# Fitting a helical minibinder to a PadR domain

How does a small helical protein grip a surface where aromatic rings lie among charged side chains? It has to cover nonpolar patches while offering partners to the polar groups it takes out of water. Here that surface belongs to a bacterial protein, the transcription regulator PadR N-terminal domain-containing protein.

Target sequence: MTQLEMTILGIIWENPCHAYNIEKVIEEKGIRERLNIGFSTIYSTLKKLEKRGILESSYKPQKNLPGRRIYSITFKGRQLFSQEVKRALSQPQREASLFETGLSFGGILDKREIKEALSLYDSELSRMIQQKVKELTSINNPSAIERALLSRPLSLWQAERKWIRELLALL

Starting minibinder, 71 residues: SSFMGKMLEFLLERIKDLLQSGFVSPEKLAKLLGELIGAYKNGDDKMMESVSDELGQLQDETDEAAEAEAN

A model of the two together, with the target as the first chain:
Amino acid sequence: MTQLEMTILGIIWENPCHAYNIEKVIEEKGIRERLNIGFSTIYSTLKKLEKRGILESSYKPQKNLPGRRIYSITFKGRQLFSQEVKRALSQPQREASLFETGLSFGGILDKREIKEALSLYDSELSRMIQQKVKELTSINNPSAIERALLSRPLSLWQAERKWIRELLALL
Amino acid sequence: SSFMGKMLEFLLERIKDLLQSGFVSPEKLAKLLGELIGAYKNGDDKMMESVSDELGQLQDETDEAAEAEAN
Repeated sequence: MTQLEMTILGIIWENPCHAYNIEKVIEEKGIRERLNIGFSTIYSTLKKLEKRGILESSYKPQKNLPGRRIYSITFKGRQLFSQEVKRALSQPQREASLFETGLSFGGILDKREIKEALSLYDSELSRMIQQKVKELTSINNPSAIERALLSRPLSLWQAERKWIRELLALL
Repeated sequence: SSFMGKMLEFLLERIKDLLQSGFVSPEKLAKLLGELIGAYKNGDDKMMESVSDELGQLQDETDEAAEAEAN
């Protein structure tokens, strides 16, 4: 199950909805940028999930408006989604980053160039950390999960900045 | 820009693609285009939802027709 499929099922799990509402929730939560997904991908994914028996849909007529196709999650879909959520929360994943790829070829740069690049990286991390701290201090009464989602990038960025500064000290 | 502006740009592109496909009548697409522009001008989110869903359904039908013709 892909991240996009899990996201769509998560949105529909809370409330049956149509494709436009799913697009709206994805945009409002900034998910499109995080997953680098297009509008057309969501429509094709809904069709695929319905063909697999994970979603079902029905046509709902409306007064003074064209009708809408409403998607809901099936029993099979609920079971698969629950299993995939548990799996995602229990199995750490490692992905290569652009930074690690760049660092592995850092030898093409002289030491001054490497230090300058890493110093700019530190400055950008510091800016991002400051902005995230502002976001965390301005939120009203978040749930434990909401707080975790907001604080996780801060914790990771602080750890990375510490590591970058240690690397700079060795060069 | 806003969600409405991003959705407008996406749906205009979909109408263009459907027109170029030859599987959907130009008259039907012209009606949907008029509804889309009207919904955007009036901030009519519910009409935007309905037009978006209908265009998505037409895209599915067009994809199925194109697949059948290729076989």

All structures and outcomes here are computed rather than measured, so real binding may differ. Each design is made from the best one so far, called the reference, and compared with it. The first reference is the starting minibinder, which cannot be placed reliably on the target.

## The binder's first and third helices

Is M47V a gain-of-affinity mutation? No, predicted affinity is about the same. A flexible methionine in helix 3 becomes a short, branched valine, but the binder's position stays uncertain, so there are no contacts to compare. The reference keeps M47.

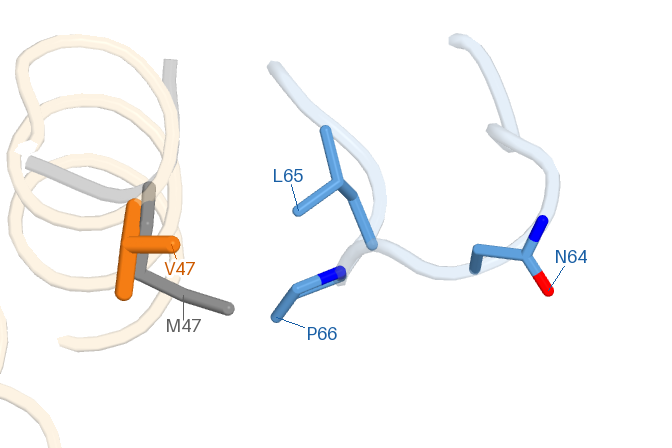
M47V near target N64, L65 and P66, with the old side chain in gray, the new one in orange and target residues in blue. The close-ups each come from a single predicted structure, whose polar contacts are dashed; the text follows the consensus of the predictions, so the two can differ.

Before D45V/E54I goes on the order sheet, does it hurt binding? Yes, predicted binding suffers, and the pair is set aside. Two acids on helix 3 become hydrophobic and lose their ability to form salt bridges. Without a dependable placement, neither mutation can be singled out as the cause.

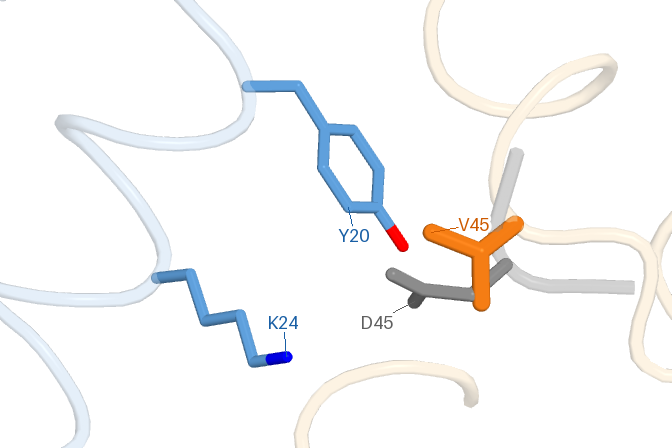
D45V beside target Y20 and K24.

Would you keep M7L/E49T or drop it? Drop it; binding is expected to weaken. The design puts a branched leucine in helix 1 and removes a negative charge from helix 3. The complex is still too uncertain for contacts to explain the loss.

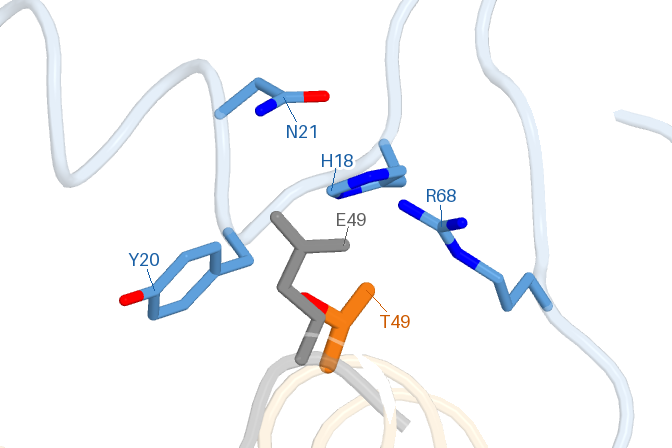
E49T with target H18, Y20, N21 and R68.

Does K6R/K46G do anything to binding at all? Yes, it strengthens predicted binding and becomes the reference. The binder now has a well-defined position. Its R6, in helix 1, forms a salt bridge with target E27 and rests against target F39, while G46, in helix 3, grazes target R68.

Arginine's flat, charged tip suits a spot between an acid and an aromatic ring. Removing the lysine at binder position 46 may also ease repulsion from target R68. This design alone cannot divide the credit.

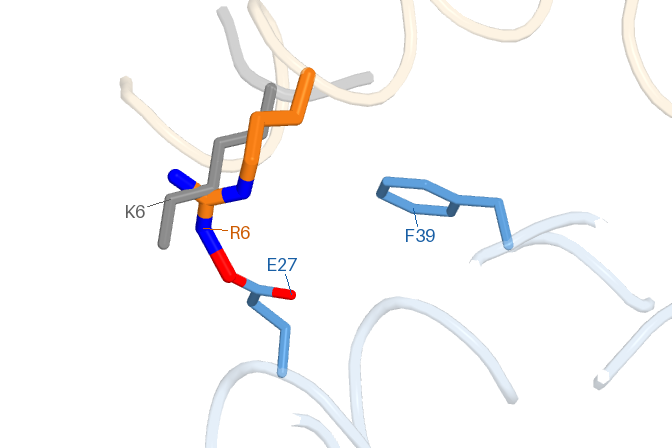
K6R next to target E27 and F39.

## Along the third helix

Does G56Q bring a gain in affinity? Yes, predicted affinity improves, and this design takes over as the reference. The glycine makes no lasting contact, whereas glutamine reaches from helix 3 to lie against target Y43. Binder D53 gives up its packing against target H18. Covering the tyrosine plausibly outweighs that loss, and glutamine also favors a helix more than glycine does.

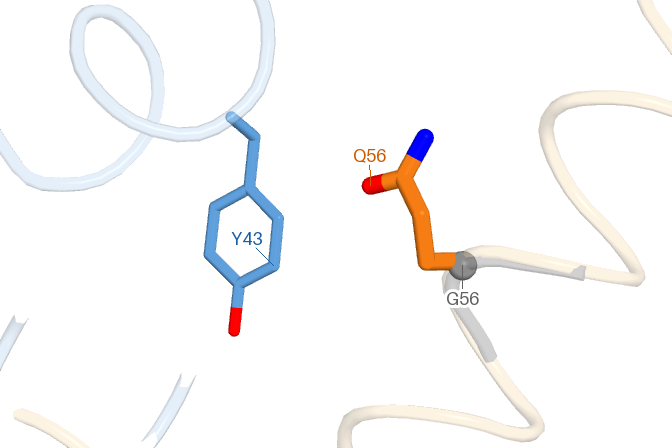
G56Q alongside target Y43.

Before you order E49H, should you expect it to harm binding? Yes, modelled binding falls sharply, so E49 stays. That glutamate lies against target H18 and Y20, hydrogen-bonds to target N21 and forms a salt bridge with target R68. Histidine keeps the packing but loses both polar links, probably because it lacks the negative charge.

New contacts elsewhere do not compensate: a backbone hydrogen bond from binder G46 to target R68, and binder M47 against target L65.

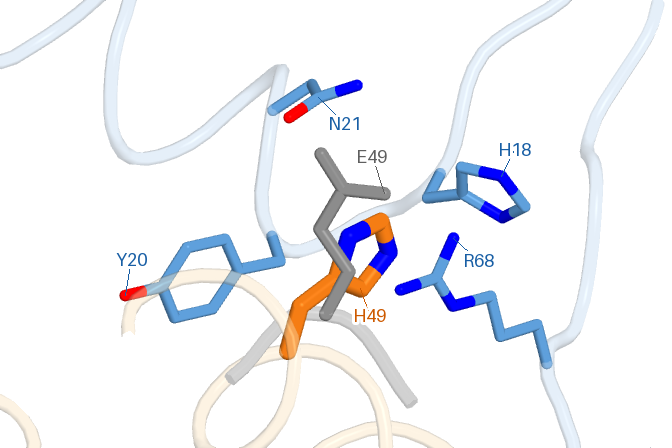
E49H among target H18, Y20, N21 and R68.

Is R14M/G46D one to keep or to drop? Drop it; computed binding is weaker. In helix 1, M14 loses the arginine's faint touch on target Y43. Binder D46 gains a backbone hydrogen bond to target R68, while binder E49 switches its hydrogen bond from target N21 to H18. The new acid may disturb this polar cluster, but the contacts do not settle which mutation is responsible.

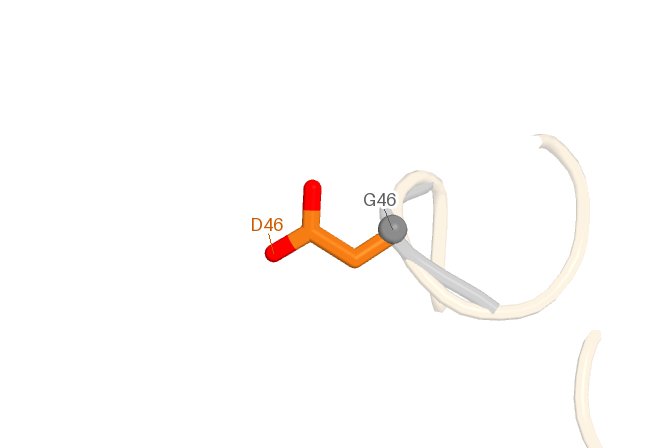
G46D, with no target residue near enough to be drawn.

Does E54F have any effect on binding? Yes, it greatly weakens predicted binding and is discarded. Binder E54 packs against target Y59 and P66 and hydrogen-bonds to target Y59 and the G67 backbone. Phenylalanine, whose side chain cannot make those bonds, retains only the P66 contact.

Binder L32 and E35 also come away from target P66, and binder F3 from target F39, suggesting that the ring unsettles the wider fit.

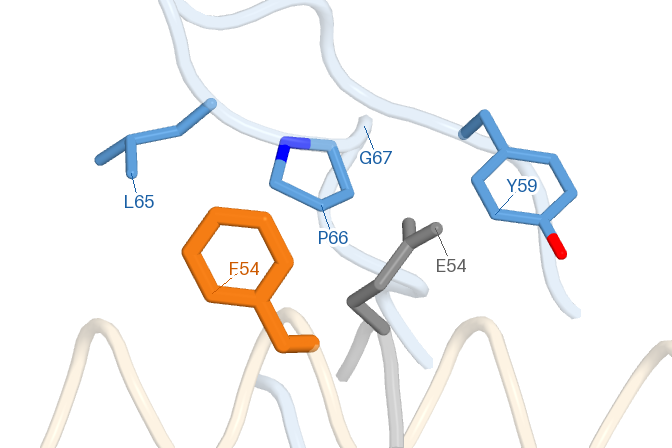
E54F with target Y59, L65, P66 and G67.

Is D53E an affinity-raising mutation? No, predicted affinity drops steeply, and the reference keeps D53. The aspartate hydrogen-bonds to target H18 and the R69 backbone while nestling against target R68 and R69. Glutamate only brushes the surrounding target residues. Binder E49 picks up a hydrogen bond to target H18, but binder L32, E35 and M47 all lose their packing against target P66. Since the charge is unchanged, the likely trouble is one extra methylene in a snug site.

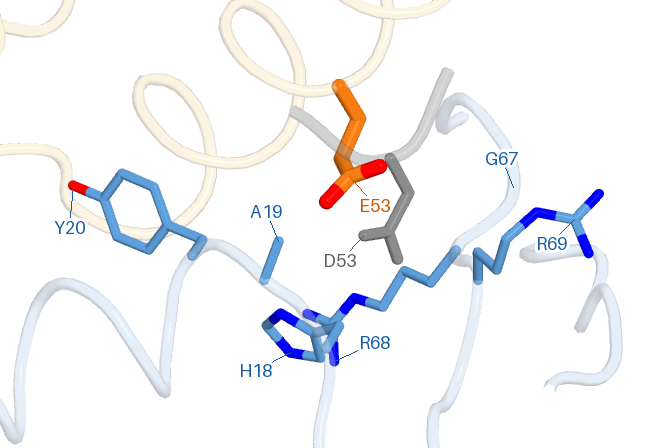
D53E amid target H18, A19, Y20, G67, R68 and R69.

## The first helix at the target's E27 and F39

Before R6K joins the order sheet, does it cost any binding? Yes, predicted binding suffers badly, so R6 stays. Lysine still pairs with target E27 and leans on target F39, so the local contacts do not explain the drop. The visible loss is elsewhere, in the hydrogen bond from binder S50 to target R68. Still, this reversal isolates position 6 and suggests that arginine contributes to the earlier K6R/K46G gain.

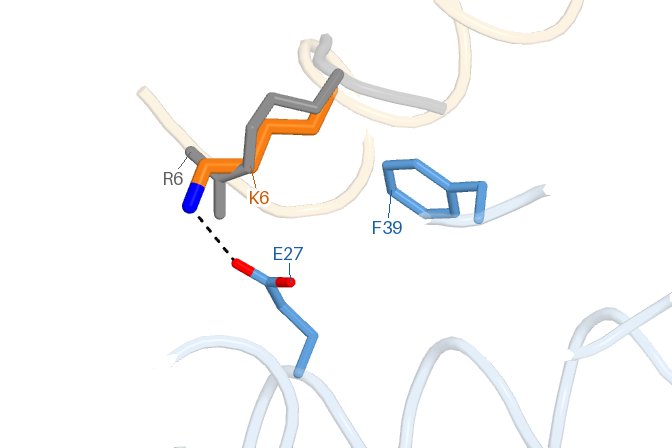
R6K beside target E27 and F39.

## The target's P66 loop and the interface rim

Would you keep or drop L32I/E49A? Drop it; binding is predicted to be far weaker. In helix 2, I32 loses the leucine's contact with target P66. Binder A49 still meets target Y20 but gives up target H18, N21 and R68. Binder F3, E35 and S50 also lose contacts with target F39, P66 and R68, respectively. The result echoes E49H, making the missing carboxylate a likely cause, though L32I may share the blame.

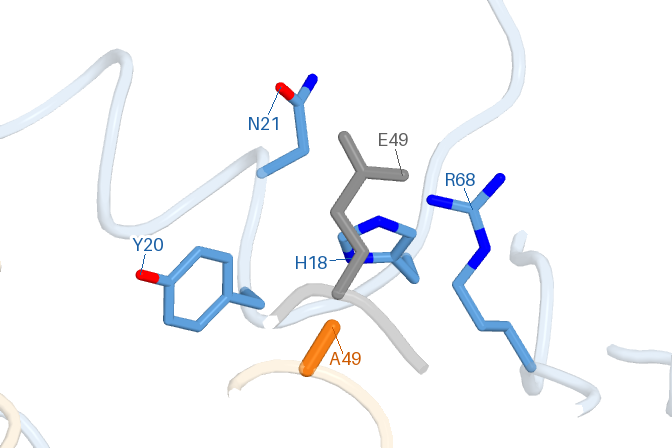
E49A facing target H18, Y20, N21 and R68.

Does E35F change binding at all? Yes, modelled binding strengthens, and this design becomes the reference. From helix 2, glutamate touches only target P66, whereas phenylalanine covers both target L65 and P66. A ring is probably a better partner than an acid for these nonpolar loop residues. Binder G46 also gains a backbone hydrogen bond to target R68.

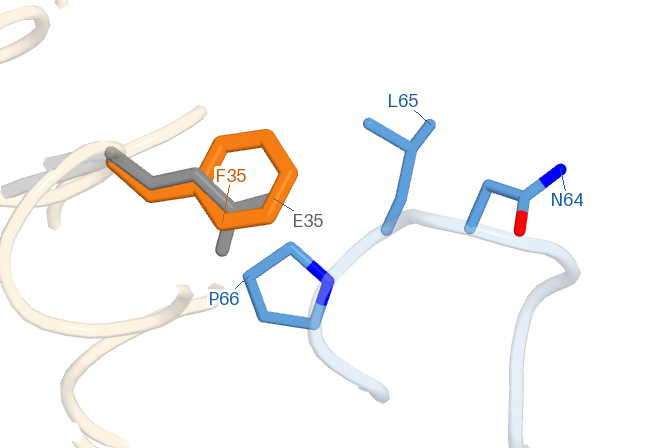
E35F by target N64, L65 and P66.

Does R14M/V51I raise affinity? No, predicted affinity hardly moves, and the reference stands. Binder I51, in helix 3, packs against target P66, which valine only skims, while binder M14 again loses the light contact with target Y43. The two effects may be small, or they may cancel.

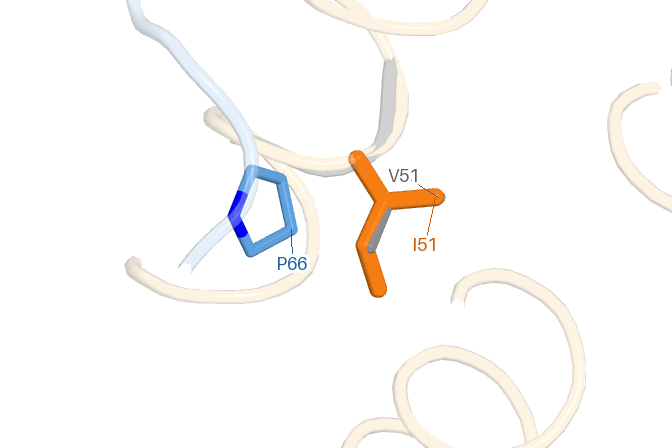
V51I next to target P66.

If you put S52D on order, would it hurt binding? No, it is predicted to be essentially neutral, and it is not carried forward. In helix 3, serine just reaches target Y20, while aspartate hydrogen-bonds to that residue's backbone. Binder D60 adds a salt bridge with target R69, but binder M7 stops packing against target E23. That loss, or the cost of taking charges out of water, may offset the new bonds.

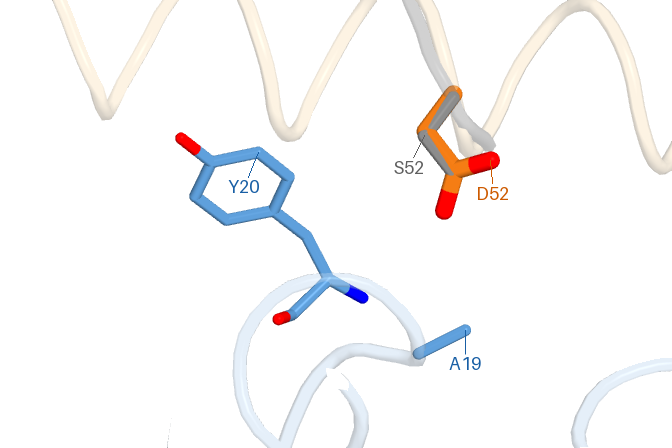
S52D with target A19 and Y20.

Should A66E be kept or dropped? Either way; expected binding barely shifts, so the reference is unchanged. Neither alanine nor glutamate makes a persistent target contact from this position near the end of helix 3.

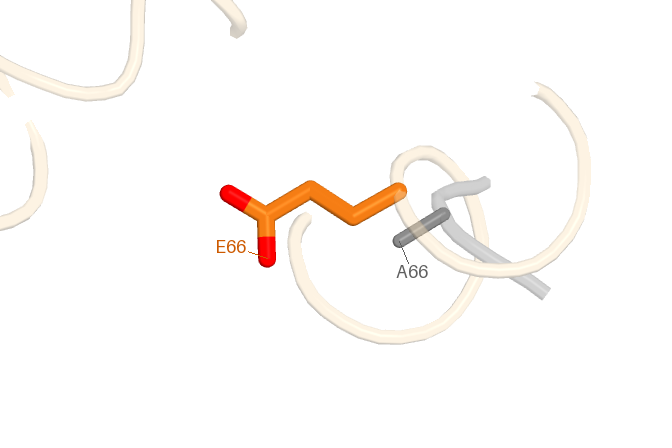
A66E, with no target residue close enough to show.

## The whole interface

The best design overall is K6R/E35F/K46G/G56Q, which has a confidently modelled interface and is predicted to bind far better than the start.

Final sequence: SSFMGRMLEFLLERIKDLLQSGFVSPEKLAKLLGFLIGAYKNGDDGMMESVSDELQQLQDETDEAAEAEAN

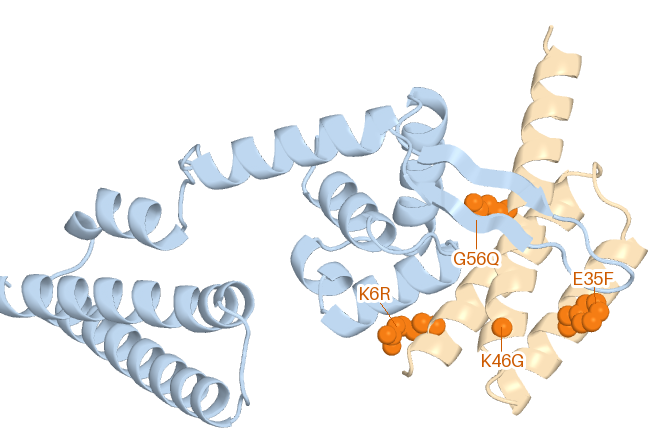
The final complex, with the target in pale blue, the binder in pale orange and the side chains that differ from the start as orange spheres.

So what does this target want from a binder? The predictions favor a closely fitted acidic core on helix 3: glutamate at 49 for target N21 and R68, the shorter aspartate at 53 for target H18 and R69, and glutamate at 54 for target Y59 and G67. Glutamine at 56 extends this face to target Y43. Binder D45 pairs with target K24, and binder D60 and D63 with target K47, though none of these three is tested alone.

On helix 1, the predictions prefer arginine to lysine at 6, with binder F3, M7 and F10 gathered around target F39. On helix 2, they favor phenylalanine at 35 over target L65 and P66, with binder L32 and helix 3's M47 also meeting the proline. Glycine fits at binder position 46, although its own contribution remains unresolved.

For predicted affinity, avoid removing the binder's carboxylates at 49 and 54, lengthening the one at 53, or assuming that side chains of equal charge are interchangeable. An added aromatic ring is favored where it covers the nonpolar loop, and disfavored where it replaces hydrogen bonds at that loop's edge.